User: How can a binder cover a surface that mixes oily side chains with charged ones, without burying charges unpaired? The target is a SnoaL-like protein from Actinomycetota, and the starting design is a 70-residue helical minibinder.

Target: MGTGSLAVVDAWLNAVNRRDADALQRLTHTQVQIAGPRGNGIMDRAVLADWLARAGFSADQLRWFCGGDGSVVVEQDARWTEVSSNDELGRACIASRFVIRDGRVASYQRHDDGLRAALTAAGLSTDDEVLDRAHH

Starting binder: MSRRERLIREFQYALFFFYEALFIYLIAVASVRRKGSKSRRDRRLVRKYFREVERKFRELMRALRRLLRQ

Computed backbone of the complex, before any changes:
């Protein structure tokens, strides 16, 4: 489960960064669980295209964590830009939690309060960090 | 899909975008505070995003009222 789920999330987040709504939707189940801080519901994946058009969100992925159940948590250096002027509005270190089923995102939740909250919600810990680049 | 299910999803859509607007506003306020900025441009930008929060809140309340009438 681990490496396949990581690849899906990586592709999904890269699609966000390049504003590729078609790729983003293809990588997402047609009905996807999307949650805000408490938030909560199954939505049509088309909401993600609307989100890309309206929000200037992008992020650099920092640390990756993976569970055996298709759960992935990614710590991110996130940026928001104003769409009309392209001015940076601000930055935050956040985390995103995903569940992957059948090669697609089934659940996505942004944890604006950071990595610890995301790991707790996923039932993961720092022991689940993926350090898959053998550097020797 | 039933009418109630459709109205629940419309409410969730409105809630999603309200949360995003609120968070963007808070990020902008924090950025201006961190910089110590007193510029008219920064004050206008913060006000713009506060107005966006208000607009999304009104959209959210409209969606909620439609749901509650069911």
């Amino acid at each position: 489960m681990g490496t396949g789920s990581l690849a899906v999330v990586d592709a999904w987040l890269n699609a966000v960064n390049r504003r590729d709504a078609d790729a983003l939707q293809r990588l997402t189940h047609t009905q996807v669980q999307i949650a805000g801080p408490r938030g909560n519901g199954i939505m049509d994946r088309a909401v993600l295209a609307d989100w890309l058009a309206r929000a200037g969100f992008s992020a650099d992925q920092l640390r990756w964590f993976c569970g055996g159940d298709g759960s992935v948590v990614v710590e991110q250096d996130a940026r928001w830009t104003e769409v009309s002027s392209n001015d940076e509005l601000g930055r935050a270190c956040i985390a995103s939690r995903f569940v992957i089923r059948d090669g697609r995102v089934a659940s996505y939740q942004r944890h604006d309060d950071g990595l610890r909250a995301a790991l707790t919600a996923a039932g993961l810990s720092t022991d689940d960090e993926v350090l898959d680049r053998a550097h020797h | 899909m039933s009418r109630r299910e459709r109205l629940i999803r419309e409410f969730q859509y409105a809630l999603f975008f309200f949360y995003e607007a609120l968070f963007i506003y808070l990020i902008a306020v924090a950025s201006v505070r961190r910089k110590g900025s007193k510029s008219r441009r920064d004050r206008r930008l913060v006000r713009k995003y506060f107005r966006e929060v208000e607009r999304k809140f009104r959209e959210l309340m409209r969606a909620l009222r439609r749901l509650l009438r069911q």

Reply: It has to balance shape and polarity. All structures and binding effects here are predictions from modelled interfaces, not measurements. Each variant edits the binder and is compared with the parent, the best design so far.

User: Is Gln12Asn/Ile27Val/Tyr49His worth pursuing for binding?

Reply: Yes, it is predicted to bind better and becomes the parent. On the first helix, Gln12 only grazes the target, whereas Asn12 hydrogen-bonds to the target's Asn40 backbone and meets its Met43. Val27 keeps target Gly90 and adds Trp80. On the second helix, His49 preserves the hydrogen bond to target Glu82. No single edit can take the credit.

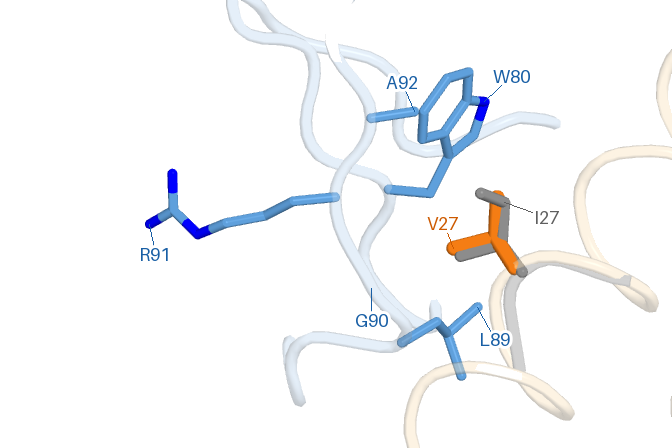
Ile27Val is shown with the old side chain gray, the new one orange, and target residues including Trp80 and Gly90 blue. Here and below, any dashes link polar atoms that lie close in one sampled model; a bond that most other predictions lack is treated as absent in the text.

User: Does Ser31Asn weaken or strengthen the association?

Reply: It strengthens the predicted association and is carried forward. Both side chains hydrogen-bond to the target's Leu89 backbone, but the longer asparagine also rests against Leu89 and Gly90, probably fitting that strand more closely.

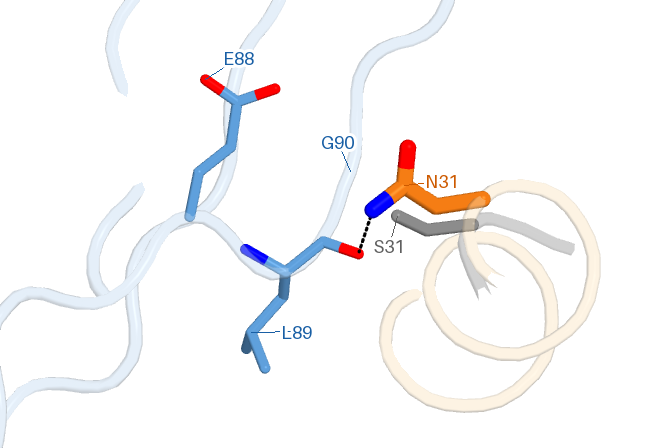
Ser31Asn is shown beside target Glu88, Leu89 and Gly90.

User: Does Arg9Leu/Phe17Trp/Phe23Ile bring a gain in affinity?

Reply: No, predicted affinity is about unchanged, so the parent stays. Trp17 retains the target's Asp50, Trp51 and Arg54 but loses Val47. Ile23 retains target Trp80 and Asp112 but loses Ala92, and position 9 remains peripheral. Another aromatic ring at 17 seems tolerable in this combination.

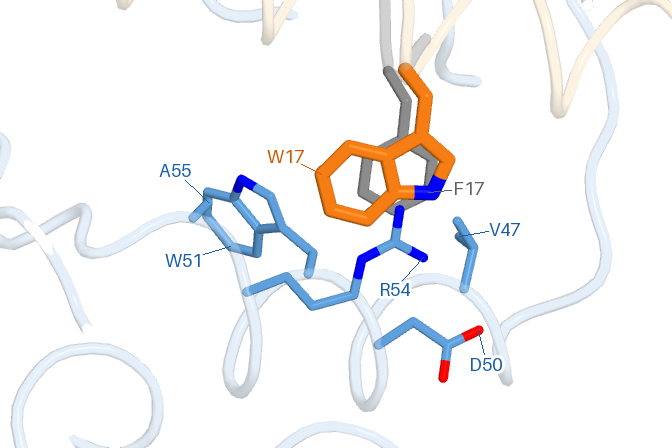
Phe17Trp is shown with target Val47, Asp50, Trp51 and Arg54.

User: How would Phe17Leu change engagement with the target?

Reply: It greatly weakens modelled engagement and is dropped. Phe17 spans Val47, Asp50, Trp51 and Arg54 on a target helix, while leucine only brushes Asp50. Binder Asn12 also loses target Met43, and binder Phe16 loses target Val47. In this parent, the broad ring appears to help seat its neighbours.

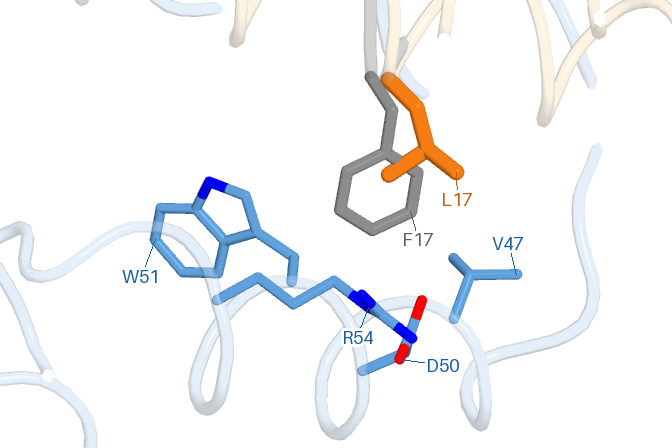
Phe17Leu is shown against target Val47, Asp50, Trp51 and Arg54.

User: State how Phe16Ala/Phe17Ile alters the interaction.

Reply: The predicted interaction is sharply diminished, and the parent stands. Phe16 nestles among the target's Ile34, Met43, Val47 and Trp51, whereas alanine makes no lasting contact. Ile17 merely skims target Arg54, and binder Tyr13 loses its hydrogen bond to target Asp50. Removing both rings probably uncovers too much hydrophobic surface.

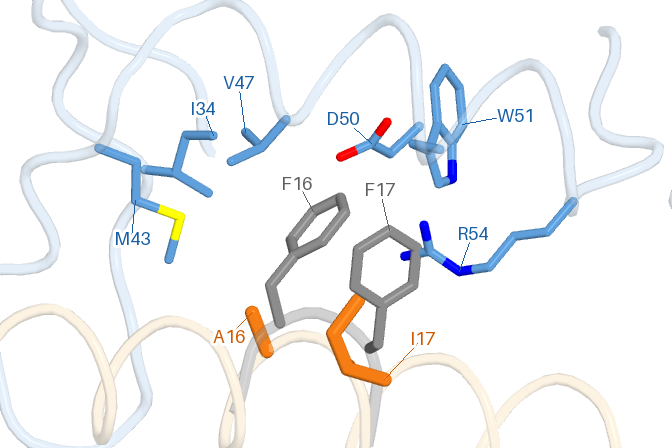
Phe16Ala/Phe17Ile is shown with target Ile34, Met43, Val47, Trp51 and Arg54.

User: Which direction does affinity move with Asn12Glu/Glu20Asn/Lys48Leu?

Reply: Steeply downward in the prediction, so none is kept. The parent has salt bridges from Glu20 to target Arg110 and from Lys48 to target Glu82, which neutral replacements cannot make. That may matter, but the variant cannot be placed reliably, so its contacts are unknown.

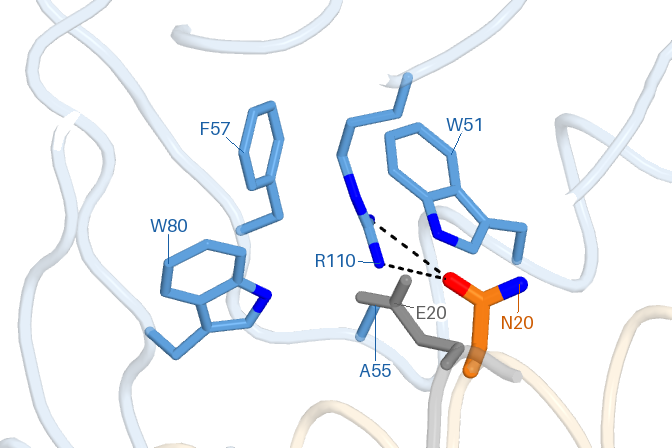
Glu20Asn is shown among target Trp51, Trp80 and Arg110.

User: Is Asn12Pro/Glu20Lys/Ile24Met worth pursuing?

Reply: No, it is expected to bind far worse and is set aside. No dependable binding arrangement emerges, so any explanation is inference. Proline may disturb the first helix, and Lys20 would bring a positive charge toward target Arg110. Whether Met24 keeps isoleucine's contact with target Trp80 is unknown.

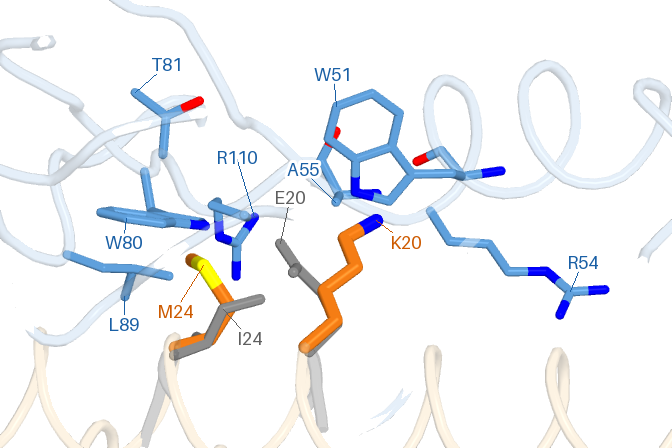
Glu20Lys/Ile24Met is shown near target Trp51, Trp80 and Arg110, with the variant laid onto the parent's pose.

User: Does Leu45Asn/Lys48Met/Lys56Arg weaken or strengthen the association?

Reply: It weakens the computed association greatly, and the parent remains. On the second helix, Leu45 lies against target Glu82 and Leu89, which Asn45 hardly reaches. Met48 touches that glutamate without lysine's salt bridge, and Arg56 presses against target Arg54, still pairing like charges. Binder Glu20 also loses its hydrogen bond to target Trp80. Any of these could contribute.

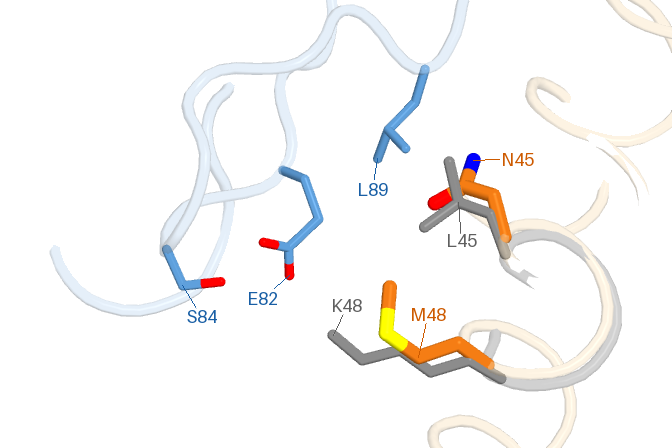
Leu45Asn/Lys48Met is shown beside target Glu82, Ser84 and Leu89.

User: Does Phe16Tyr/Phe17Ala/Ala28Pro improve affinity?

Reply: No, it severely reduces predicted affinity and is discarded. There is no trustworthy pose to read contacts from. Plausibly, Tyr16 brings a hydroxyl into an oily patch, Ala17 gives up the ring's coverage, and Pro28 distorts the helix near target Leu89.

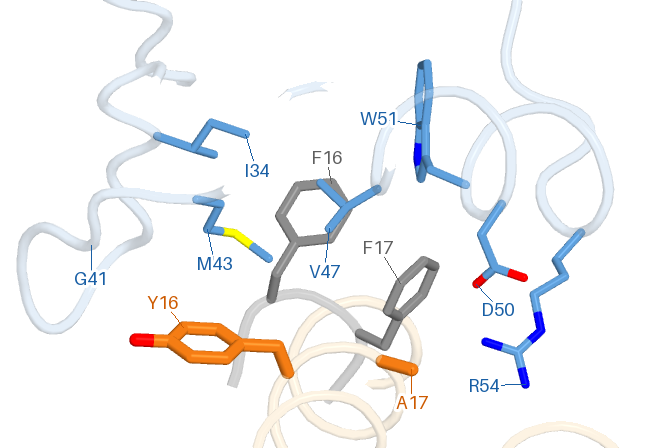
Phe16Tyr/Phe17Ala is shown with target Ile34, Met43, Val47 and Trp51.

User: How would Tyr19Trp/Phe23Leu/Asn31Phe change engagement?

Reply: It weakens predicted engagement considerably, so the parent is retained. Trp19 still meets target Pro37, while Leu23 keeps target Trp80 and Asp112 but loses Ala92. Phe31 covers target Leu89 and Gly90 without asparagine's hydrogen bond to the backbone. That bond may matter, though these modest changes do not fully explain so large a drop.

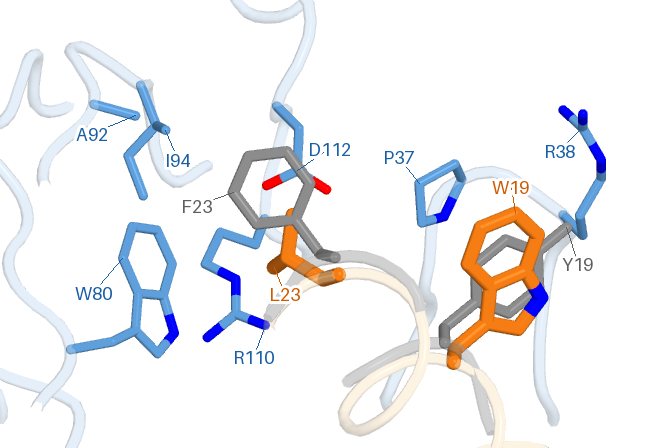
Tyr19Trp/Phe23Leu is shown near target Pro37, Trp80, Ala92 and Asp112.

User: State how Phe18Tyr/Phe23Thr alters the interaction.

Reply: The modelled interaction is enhanced, and this becomes the parent. Thr23 gives up target Ala92, keeps Trp80, and hydrogen-bonds to Asp112, which phenylalanine simply leans on. A hydroxyl plausibly suits that carboxylate better than a ring does. Position 18 has no stable target contact either way, although its effect is not separated out.

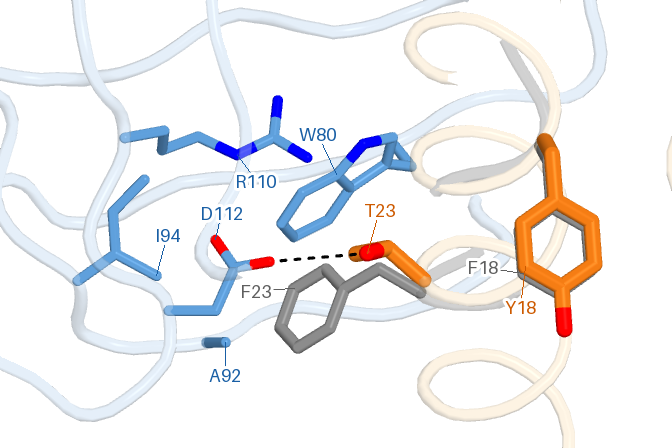
Phe18Tyr/Phe23Thr is shown with target Trp80, Ala92 and Asp112.

User: Which way does affinity move with Glu20Gln/Lys48Ala?

Reply: Far downward, as computed, so neither edit is kept. Gln20 still touches target Trp51 and Ala55 and hydrogen-bonds to Trp51, but loses the Trp80 hydrogen bond and Arg110 salt bridge. Target Glu82 loses both its salt bridge to binder Lys48 and its hydrogen bond to binder His49. Lost charge pairing is a likely cause, with each edit's share unknown.

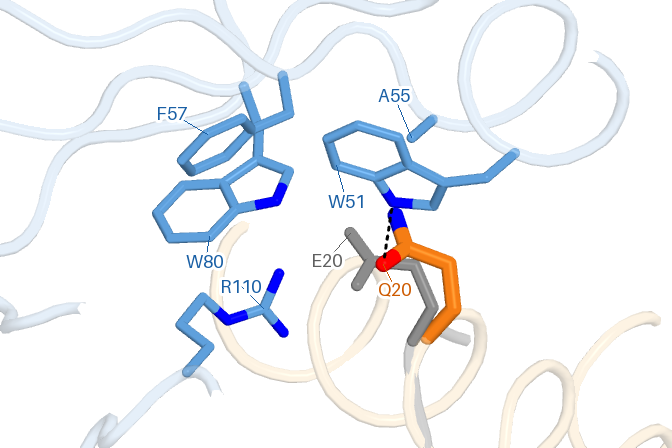
Glu20Gln is shown among target Trp51, Ala55, Trp80 and Arg110.

User: Is Leu15Ser/Ile24Thr/Ala28Leu worth pursuing?

Reply: Yes, it is predicted to bind better, and all three edits enter the parent. Leu28 settles against target Leu89, which alanine scarcely reaches, while Thr24 loosens contact with target Trp80. Position 15 stays off the interface. Elsewhere, binder Glu20 gains a hydrogen bond to target Trp51 and binder Val27 reaches target Arg91, though some other contacts lapse. The leucine pairing may help outweigh those losses.

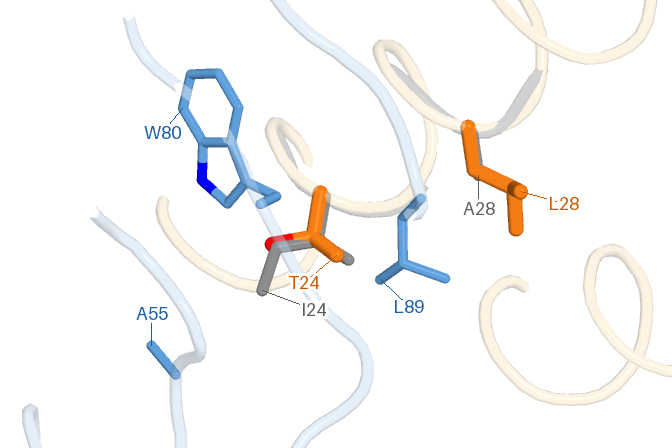
Ile24Thr/Ala28Leu is shown beside target Ala55, Trp80 and Leu89.

User: Does Arg9Leu/Phe17Leu/Arg33Lys weaken or strengthen the association?

Reply: It weakens the predicted association and is not adopted. Leu9 trades a hydrogen bond to target Gln31 for contact with Ile42, and position 33 has no steady partner either way. Leu17 only grazes target Arg54, which also loses its hydrogen bond to binder Tyr13. Thinner coverage of the target helix is a plausible cause.

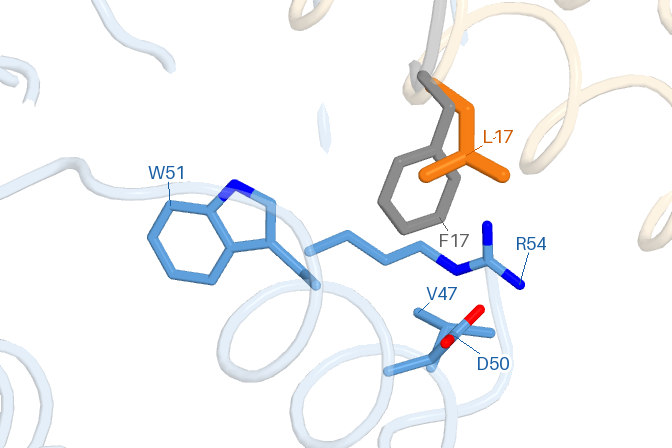
Phe17Leu is shown facing target Val47, Asp50, Trp51 and Arg54.

User: Does Ser2Thr/Phe17Leu bring a gain in affinity?

Reply: No, it reduces expected affinity, and the parent stays. Position 2, in a loop, holds no target contact before or after. Leu17 keeps target Val47, Asp50 and Trp51 here but misses Arg54. The hydrogen bonds from binder Tyr13 to target Arg54 and binder Thr23 to target Asp112 also disappear, which may add to the cost.

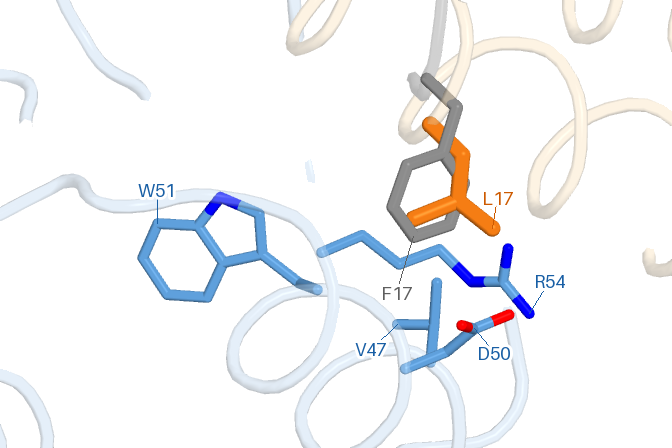
Phe17Leu is shown alongside target Val47, Asp50, Trp51 and Arg54.

User: How would Arg9Leu/Tyr13Glu/Phe17Leu change engagement?

Reply: It leaves modelled engagement about unchanged, so the parent is kept. Leu17 again misses target Arg54, and Leu9 leaves target Gln31 for Ile42 and Met43. Glu13 gives up tyrosine's hydrogen bonds to target Asp50 and Arg54, but bonds to the Asp44 backbone and touches Met43 as well as Val47. These new contacts may offset the loss of the ring at 17.

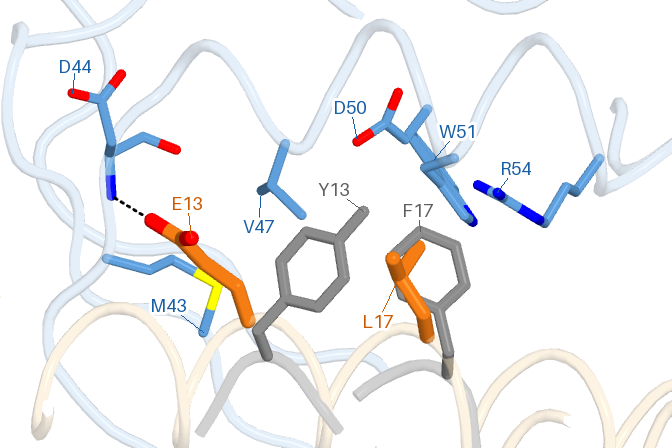
Tyr13Glu/Phe17Leu is shown with target Met43, Asp44, Val47 and Arg54.

User: State how Phe16Gln/Phe17Leu/Arg41Ser alters the interaction.

Reply: The predicted interaction is greatly diminished, and the edits are dropped. Gln16 keeps target Ile34 and Met43 but loses Val47 and Trp51, while Leu17 just brushes target Arg54. On the second helix, Ser41 forfeits arginine's salt bridge to target Asp87. Both lost packing and lost charge pairing could contribute.

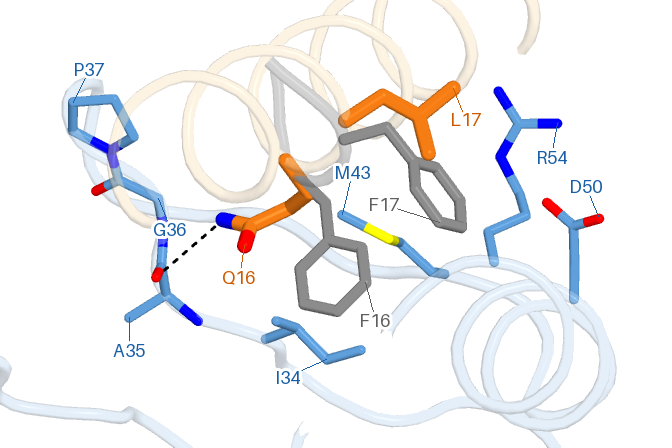
Phe16Gln/Phe17Leu is shown near target Ile34, Met43, Asp50 and Arg54.

User: Which design is best overall?

Reply: The current parent, which is predicted to bind far better than the start. It carries Gln12Asn/Leu15Ser/Phe18Tyr/Phe23Thr/Ile24Thr/Ile27Val/Ala28Leu/Ser31Asn/Tyr49His.

Final binder: MSRRERLIREFNYASFFYYEALTTYLVLVANVRRKGSKSRRDRRLVRKHFREVERKFRELMRALRRLLRQ

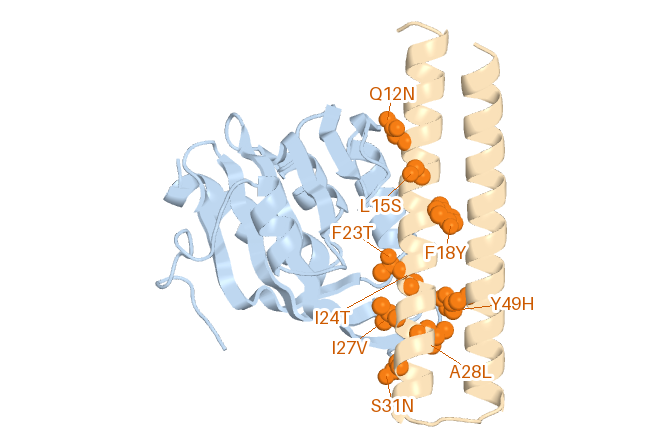
The final complex is shown with the target pale blue, the binder pale orange, and side chains that differ from the start as orange spheres.

User: What does this target want from a binder?

Reply: The predictions favor phenylalanines at binder positions 16 and 17, covering the target's hydrophobic patch around Val47 and Trp51. They also favor complementary charges, with binder Glu20 facing target Arg110 and binder Lys48 facing target Glu82.

Around these, they favor compact hydrogen-bonding side chains: Asn12 and Asn31 for the target's backbone, Thr23 for its Asp112, and His49 for its Glu82. Aliphatic residues at binder positions 27, 28 and 45 cover the target's Trp80 and Leu89 region. Among the gains, only Ser31Asn is isolated, so the others are supported as combinations.

The predictions disfavor variants that strip both central rings, neutralize or reverse the salt-bridging charges, or put proline in the first helix. Leucine at 17 is usually costly, and breaks even only alongside Leu9 and Glu13, which make new contacts of their own.